Mutating an antibody Fv against a helix-hairpin-helix protein

We start with an antibody Fv, a heavy and a light variable domain, that has no well-defined position on its target when the pair is modelled. The target is a helix-hairpin-helix domain-containing protein from Oceanospirillum sediminis, possibly just one domain of it. Every structure and binding effect here is a computed estimate and would need confirming by experiment.

Here is the target: MWLILSCLLLSSGGALAETGPDQPKTEETQQSVATQTISINSATVNQLTLLKGIGIKKAERIVQYRTEHGPFKTLEAVTAVKGISLRIINQNREELTL

And here is the starting Fv: VH: QVQLQESGPGLVKPSETLSLTCAVSGYSISSMYYLGWIRQPPGKGLEWIGSIFSSGSTYYNPSLKSRVTISVDTSKNQFSLKLSSVTAADTAVYYCAGGNEESLYKYNWGQGTLVTVSS VL: QSVLTQPPSVSAAPGQKVTISCSGSSSNIGIFDVSWYQQLPGTAPKRLIYDDEPADSGIPDRFSGSKSGTSATLGITGLQTGDEADYYCGTLDSSQNRVFGGGTKLEIK

A model of the two together, with the target as the first chain:
């Protein structure tokens, strides 16, 4: 199963936090969660660099790994990528999805 | 261990469709991360044909994209290659390859099958 | 013709050391790690090196990989007659297509 999209339903967010407000989708009543989750299986290099402990090179390796080996089946599987430790995954667990 | 084996006709006439099957044993194909086809013309180098992932997503070499279909039959634990409108330039050894969780950096390759395109 | 450029052949005596180069561009090797494949005569290729690490625990440590800028290098020390093979580099391009070098024949005399 590829392309697991995790959609957090967002209520009307405060504009302007961190520049570029998120627009709410229909149907949400969540607390003001201004950030979206980042899908490890579909995020771009630029999106991946928003994660703590992941710079350009690690992001490129994540993209290369999933392109060559297919989508990760668990977040823990991302530790197979060179330079990605379980600690890095755990630091970002609230922002990450498959 | 995962093992892959190609099968199909060794001789194909020009303008026809080359059709190969890769049988996978030792692992369920639905649990593999990567399945792909690579070819090697006699005496020449490797050329990636395309890949299919467990999600069903396919990626094809742009130079072949208009003629290539890769598909999976999970009930037979097999995946296949179809290459249409072949010419003598499509004569090659065709390899299937795939990876799973136990072989994260080691791809398992089939032994290859020669397909000759000849009138 | 190949996206990645390798010398057509190299040769060396048993026990010696050889390097095989792979030249690419900022749109492939400059972005992505390089793999090296060994193809013994009459057999399928096998992945030998992923970036600078062996692809499998059975790969002897006398095989090594490195890259700098847009070029990659496979190093083989302590050459044995069983190392006579074709060697290919491979990586992704910026469109995430798989690309290979043209191959290098290693001859052991």
């Amino acid at each position: 199963m590829w392309l697991i999209l995790s959609c957090l339903l967002l209520s009307s967010g405060g504009a302007l936090a961190e520049t570029g407000p998120d627009q709410p989708k229909t149907e949400e009543t969540q607390q003001s969660v201004a950030t979206q989750t980042i899908s490890i299986n579909s995020a771009t290099v630029n999106q991946l660099t928003l994660l703590k402990g992941i710079g350009i090179k690690k992001a490129e390796r994540i993209v290369q790994y999933r392109t060559e080996h297919g989508p990760f089946k668990t977040l823990e599987a991302v530790t197979a990528v060179k330079g990605i430790s379980l600690r890095i995954i755990n630091q970002n667990r609230e922002e990450l999805t498959l | 261990q995962v093992q892959l084996q190609e099968s199909g006709p060794g001789l194909v006439k020009p303008s026809e469709t080359l059709s190969l099957t890769c049988a996978v044993s030792g692992y369920s194909i639905s649990s593999m991360y990567y399945l792909g086809w690579i070819r090697q013309p006699p005496g020449k180098g490797l050329e990636w044909i395309g890949s299919i992932f467990s999600s069903g997503s396919t990626y094809y070499n742009p130079s072949l994209k208009s003629r290539v279909t890769i598909s999976v039959d999970t009930s037979k634990n097999q995946f296949s290659l179809k290459l249409s409108s072949v010419t003598a330039a499509d004569t090659a050894v065709y390899y299937c390859a795939g990876g799973n969780e136990e072989s994260l950096y080691k791809y398992n390759w089939g032994q290859g099958t020669l397909v000759t395109v000849s009138s | 013709q190949s996206v990645l450029t390798q010398p057509p052949s190299v040769s060396a005596a048993p026990g010696q050391k050889v390097t095989i180069s792979c030249s690419g561009s900022s749109s492939n090797i400059g972005i992505f790690d390089v793999s090296w494949y060994q193809q013994l005569p009459g057999t399928a290729p096998k992945r030998l090196i992923y970036d600078d690490e062996p692809a499998d625990s059975g790969i002897p440590d006398r095989f090594s990989g490195s890259k700098s800028g847009t070029s990659a290098t496979l190093g083989i020390t302590g050459l044995q007659t069983g190392d006579e093979a074709d060697y290919y580099c491979g990586t992704l391009d910026s469109s995430q297509n798989r690309v290979f070098g043209g191959g290098t024949k290693l001859e052991i005399k």

Residues are numbered sequentially along each chain, without an antibody numbering scheme. Each trial mutates the best design so far, which we call the template.

1. We begin with heavy E101W, replacing an acid in CDR-H3 with a large aromatic ring. Without a settled pose, E101 has no contacts we can assign. With the tryptophan in place, the target is predicted to be engaged less well than by the template. The Fv still finds no definite position, so we cannot say why.

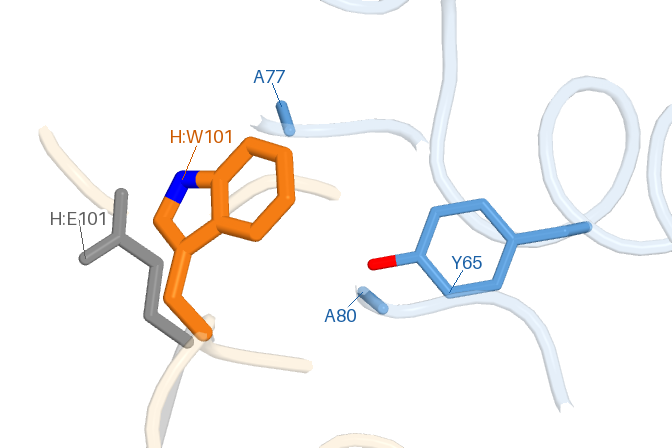
Heavy E101W near target Y65, A77 and A80, with the old side chain gray, the new one orange and target residues blue, as in all the close-ups. These views use one predicted model apiece and draw its polar contacts as dashes; only those that persist from model to model count as bonds in the text.

2. Heavy Y34R puts a positive charge in CDR-H1, where the tyrosine has no known partner. In this variant, computed recognition of the target is poorer. Arginine can pair with acids, but no dependable pose emerges to show such a pairing.

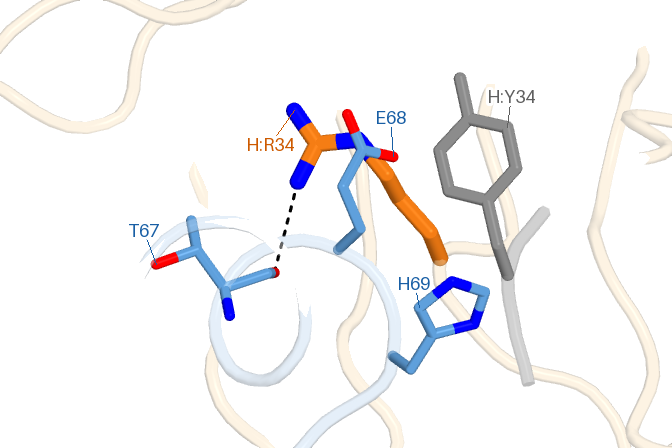
Heavy Y34R with target T67, E68 and H69.

3. Now take heavy F53L + heavy Y105S + light F32I, which removes aromatic rings from CDR-H2, CDR-H3 and CDR-L1. None has an assigned contact. The takeaway is that predicted binding deteriorates. The placement stays uncertain, and we cannot divide the loss among the mutations.

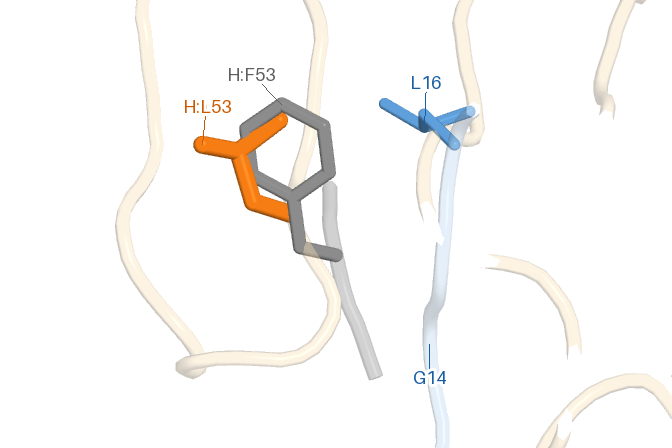
Heavy F53L with target G14 and L16.

4. Heavy Y107F takes the hydroxyl off a CDR-H3 tyrosine whose surroundings on the target are unknown. Our calculations indicate that this disfavors complex formation. There is still no reliable interface to explain the effect.

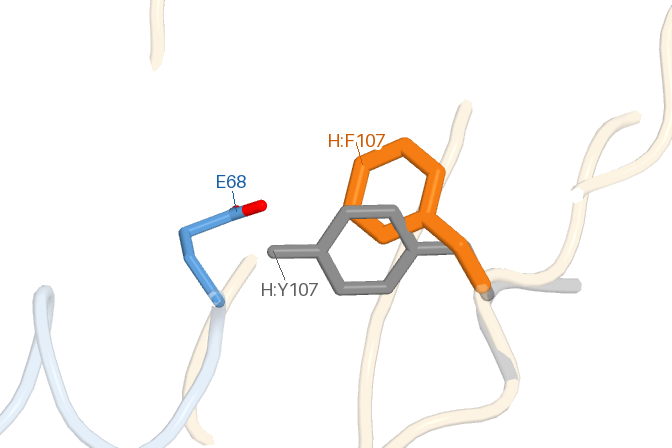
Heavy Y107F beside target E68.

5. Heavy Y33L trades a CDR-H1 tyrosine, again without an established partner, for a branched aliphatic side chain. The predicted effect on binding is unfavorable, and the pose remains unresolved.

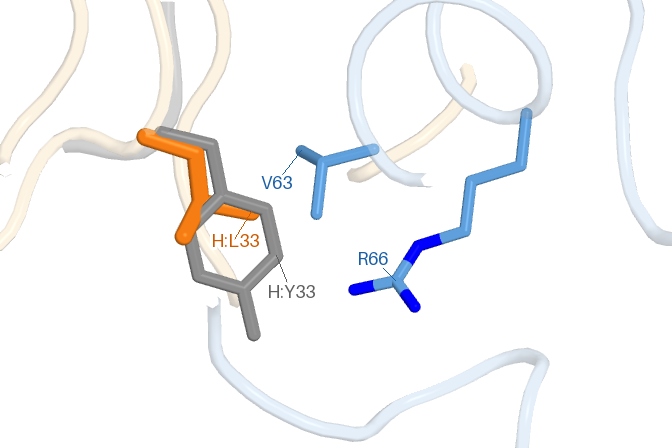
Heavy Y33L near target V63 and R66.

6. Heavy Y33I replaces the same tyrosine with a side chain that branches closer to the backbone. The computed call is weaker binding than the template, with no settled pose. Neither aliphatic residue suits this position in this background, for reasons we cannot see.

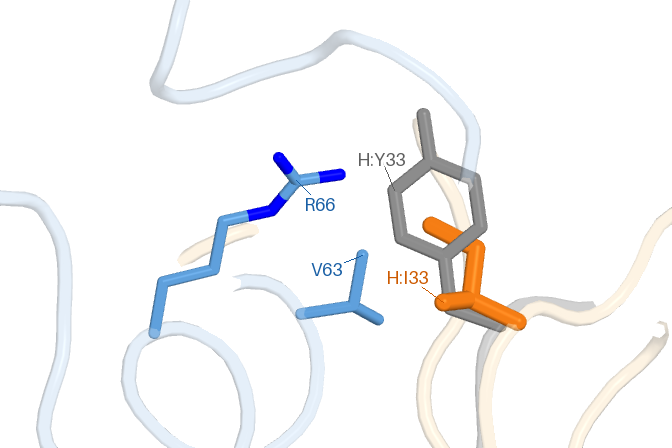
Heavy Y33I near target V63 and R66.

7. Heavy S31D + heavy Y33W + light Y50H adds an acid and a larger ring to CDR-H1 and changes a light framework tyrosine. None of the old residues has a defined contact. With these in place, modelled engagement of the target is worse. The variant has no trustworthy pose either, so the starting Fv remains our template.

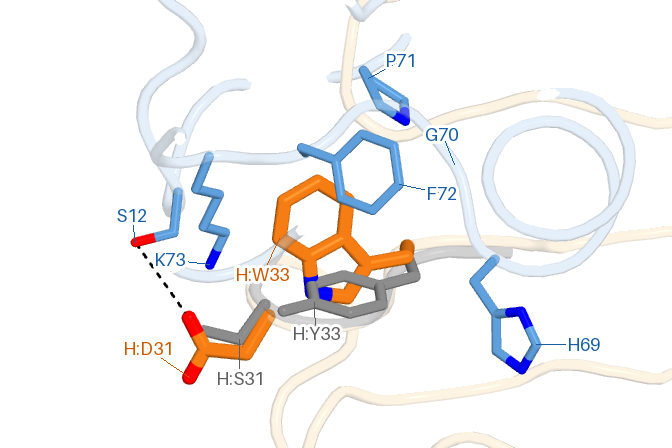
Heavy Y33W and heavy S31D with target S12, H69, G70, P71, F72 and K73.

8. Heavy G99M adds a long, flexible, nonpolar side chain at the base of CDR-H3, where the glycine has no assigned contact. Predicted recognition of the target is better, and this becomes the template. We now have a credible pose, in which heavy M99 rests against H69 in a helical part of the target. Methionine can mold itself to a ring, so it plausibly supplies an anchor that glycine cannot. It may also restrict the loop's movement.

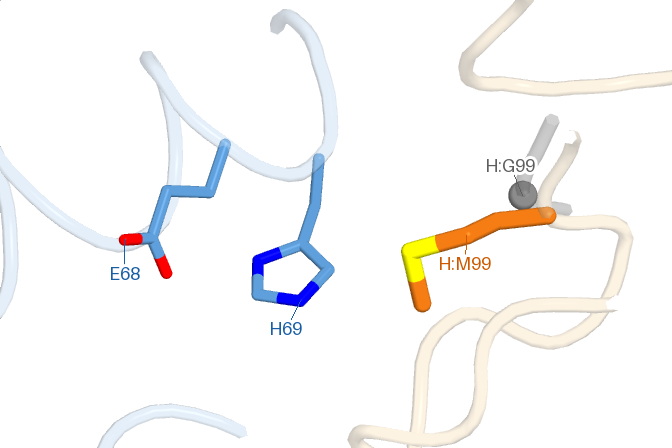
Heavy G99M with target E68 and H69.

9. Heavy Y34T shortens a CDR-H1 residue that now leans on target H69. The takeaway here is that predicted binding holds about steady, so we keep the template. The threonine only grazes target E68, and the pose shifts. Heavy Y33 moves from target K73 to H69, the heavy L104 backbone hydrogen-bonds to H69, and light F32 meets target V63. Meanwhile, heavy E102 loses its hold on target Y65 and A77. The gains and losses seem to cancel.

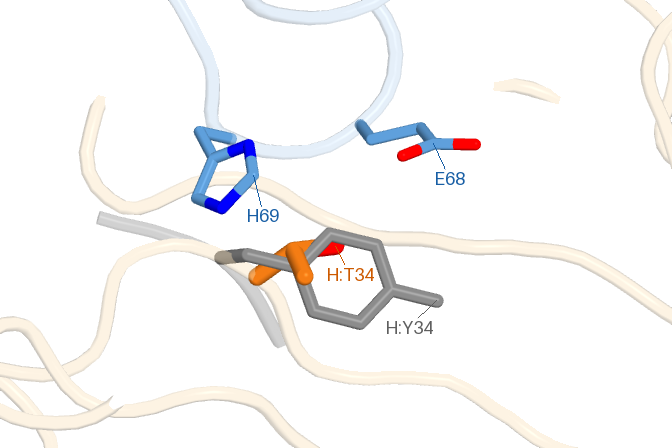
Heavy Y34T with target E68 and H69.

10. Light I31L swaps one isomer for another in CDR-L1, where the isoleucine lies against target E60. The calculations indicate that this strongly disfavors the complex, and the pose becomes uncertain. That contact hardly explains so large a drop. Perhaps isoleucine's branching near the backbone helps shape the loop.

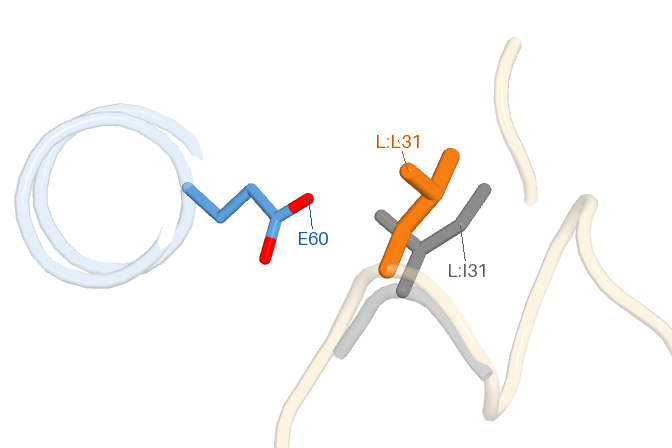
Light I31L beside target E60.

11. Light D33G removes a CDR-L1 side chain. The aspartate forms salt bridges with target K57 and R61, while its backbone hydrogen-bonds to target Q64. The predicted effect is highly favorable, and we carry G33 forward alongside heavy M99. The backbone bond survives, light Y50 settles against target Y65, and light R98 gains a salt bridge with target E68. Lost are the aspartate's salt bridges, those from light D51 to target R61 and K82, and the contact of heavy Y105 with target H69. Exposed salt bridges often contribute little, because water competes for the charges. Glycine may let the light chain seat better on the helix, though the contacts alone do not account for the size of the gain.

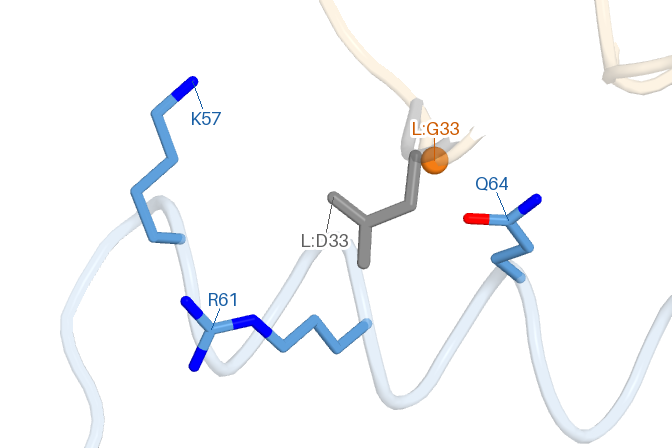
Light D33G with target K57, R61 and Q64.

12. Light L92Y enlarges a CDR-L3 leucine nestled against target Q64, T67 and E68. The computed call is much weaker binding than the template, and the Fv loses its defined position. The leucine probably fills a snug space against the helix that cannot take a longer, rigid ring.

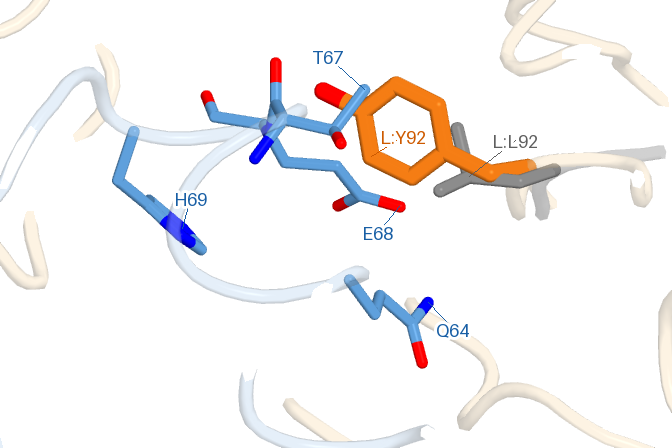
Light L92Y with target Q64, T67, E68 and H69.

13. Next comes heavy F53I + light I31R + light D52Y. Heavy F53 covers target T67 and the loop residues G70 and P71, light I31 touches target E60, and light D52, in CDR-L2, forms a salt bridge with target K82. With these mutations, the target is predicted to be engaged far less well, and no reliable pose remains. A flat ring, a fitted aliphatic side chain and a charge pair all disappear together, so any of them could be responsible.

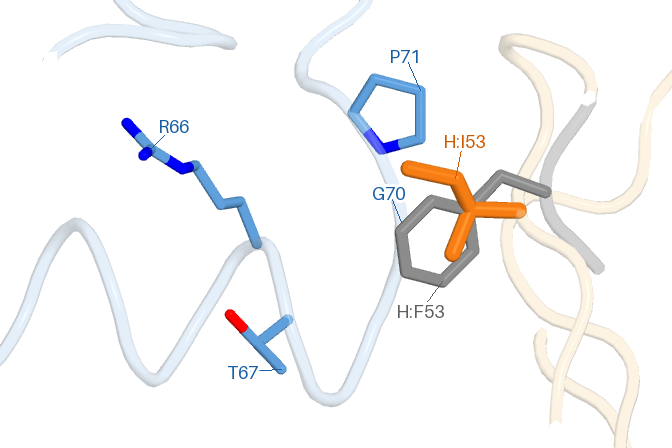
Heavy F53I with target R66, T67, G70 and P71.

14. Consider heavy Y33K + heavy Y34T + light F32W. In the template, heavy Y33 lies against target K73, heavy Y34 against target E68 and H69, and light F32 against target E60 and Q64. Computed recognition is far better, and all three mutations enter the template. The pose shifts, with heavy K33 hydrogen-bonding to target Y65. Heavy T34 touches target H69 and hydrogen-bonds to its backbone, while light W32 spans target E60, V63 and Q64. Heavy F53 gains target E68 and H69, and heavy S55 reaches target P71. Contacts from heavy S31 to target K73 and light Q96 to target V63 are lost. Slimmer polar residues may let CDR-H1 fit closer while the larger ring covers more helix. Still, Y34T alone is roughly neutral on an earlier template, and no single mutation can claim the credit.

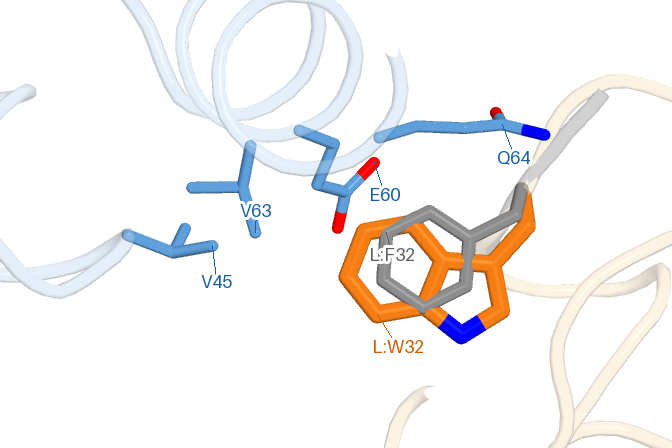
Light F32W with target V45, E60, V63 and Q64.

15. Light Y50K changes the framework tyrosine that sits against target Y65 and H69. The takeaway is that predicted binding deteriorates sharply, and the pose is no longer defined. Those target rings probably need a broad aromatic partner, which a thin, charged lysine cannot provide.

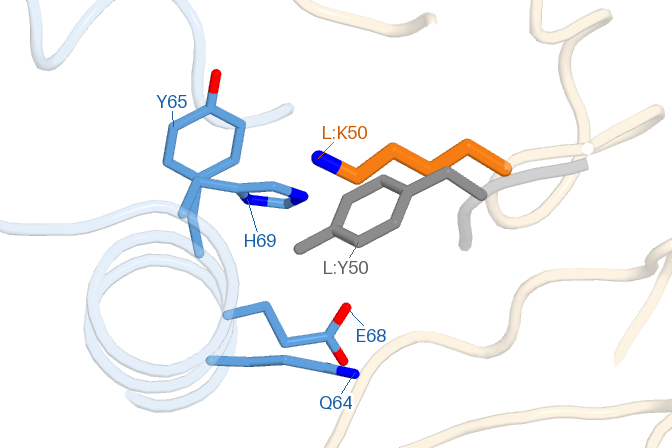
Light Y50K with target Q64, Y65, E68 and H69.

16. Heavy F53E puts an acid in place of the CDR-H2 ring lying across target E68, H69, G70 and P71. Our calculations indicate that this strongly disfavors complex formation, leaving no dependable pose. Glutamate likely gives up flat packing against the glycine and proline while bringing a like charge toward target E68.

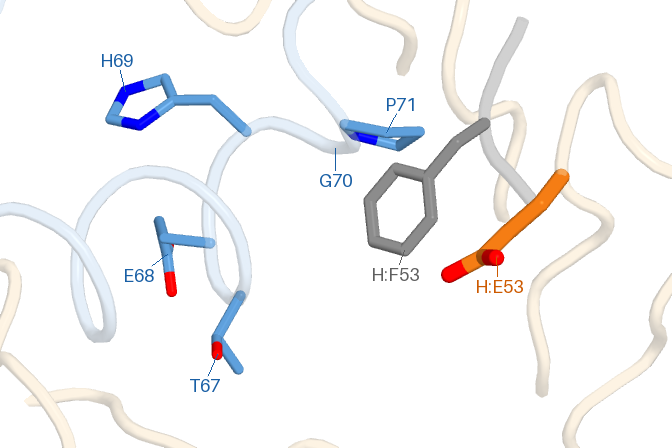
Heavy F53E with target T67, E68, H69, G70 and P71.

The best design overall is the one from trial 14, carrying heavy Y33K + heavy Y34T + heavy G99M + light F32W + light D33G. It has a confidently modelled interface and is predicted to bind far better than the starting Fv.

Here is its sequence: VH: QVQLQESGPGLVKPSETLSLTCAVSGYSISSMKTLGWIRQPPGKGLEWIGSIFSSGSTYYNPSLKSRVTISVDTSKNQFSLKLSSVTAADTAVYYCAGMNEESLYKYNWGQGTLVTVSS VL: QSVLTQPPSVSAAPGQKVTISCSGSSSNIGIWGVSWYQQLPGTAPKRLIYDDEPADSGIPDRFSGSKSGTSATLGITGLQTGDEADYYCGTLDSSQNRVFGGGTKLEIK

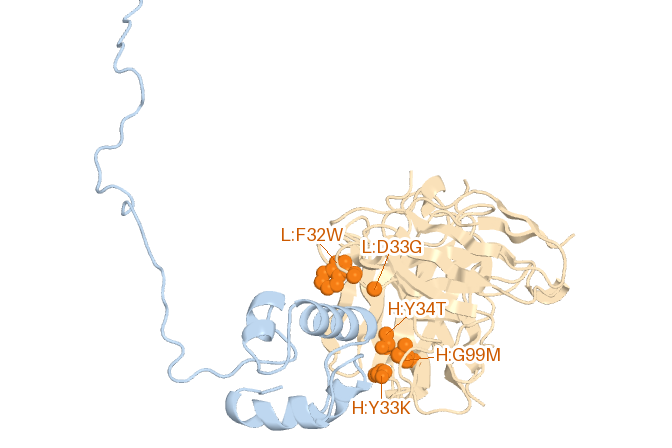
The whole final complex, with the target pale blue, the Fv pale orange and side chains that differ from the start shown as orange spheres.

So what does this target want? The predictions favor a binder that covers the helical surface from target E60 to H69 and the loop just beyond. Around target H69, they favor methionine at heavy 99 and tyrosine at light 50, which also meets target Y65. They favor phenylalanine at heavy 53 over target G70 and P71, and a compact leucine at light 92 against target Q64, T67 and E68. In CDR-L1, they favor isoleucine at light 31 and glycine at light 33. Tryptophan at light 32, lysine at heavy 33 and threonine at heavy 34 are supported as a set.

Charge pairs complete the modelled interface, with light R47 and R98 meeting target E68, heavy E101 meeting target K73, and light D51 again meeting target R61 and K82. Yet the predictions do not reward every salt bridge, as light D33 shows. They argue against lysine at light 50, glutamate at heavy 53, a bulky ring at light 92, and even the small step to leucine at light 31.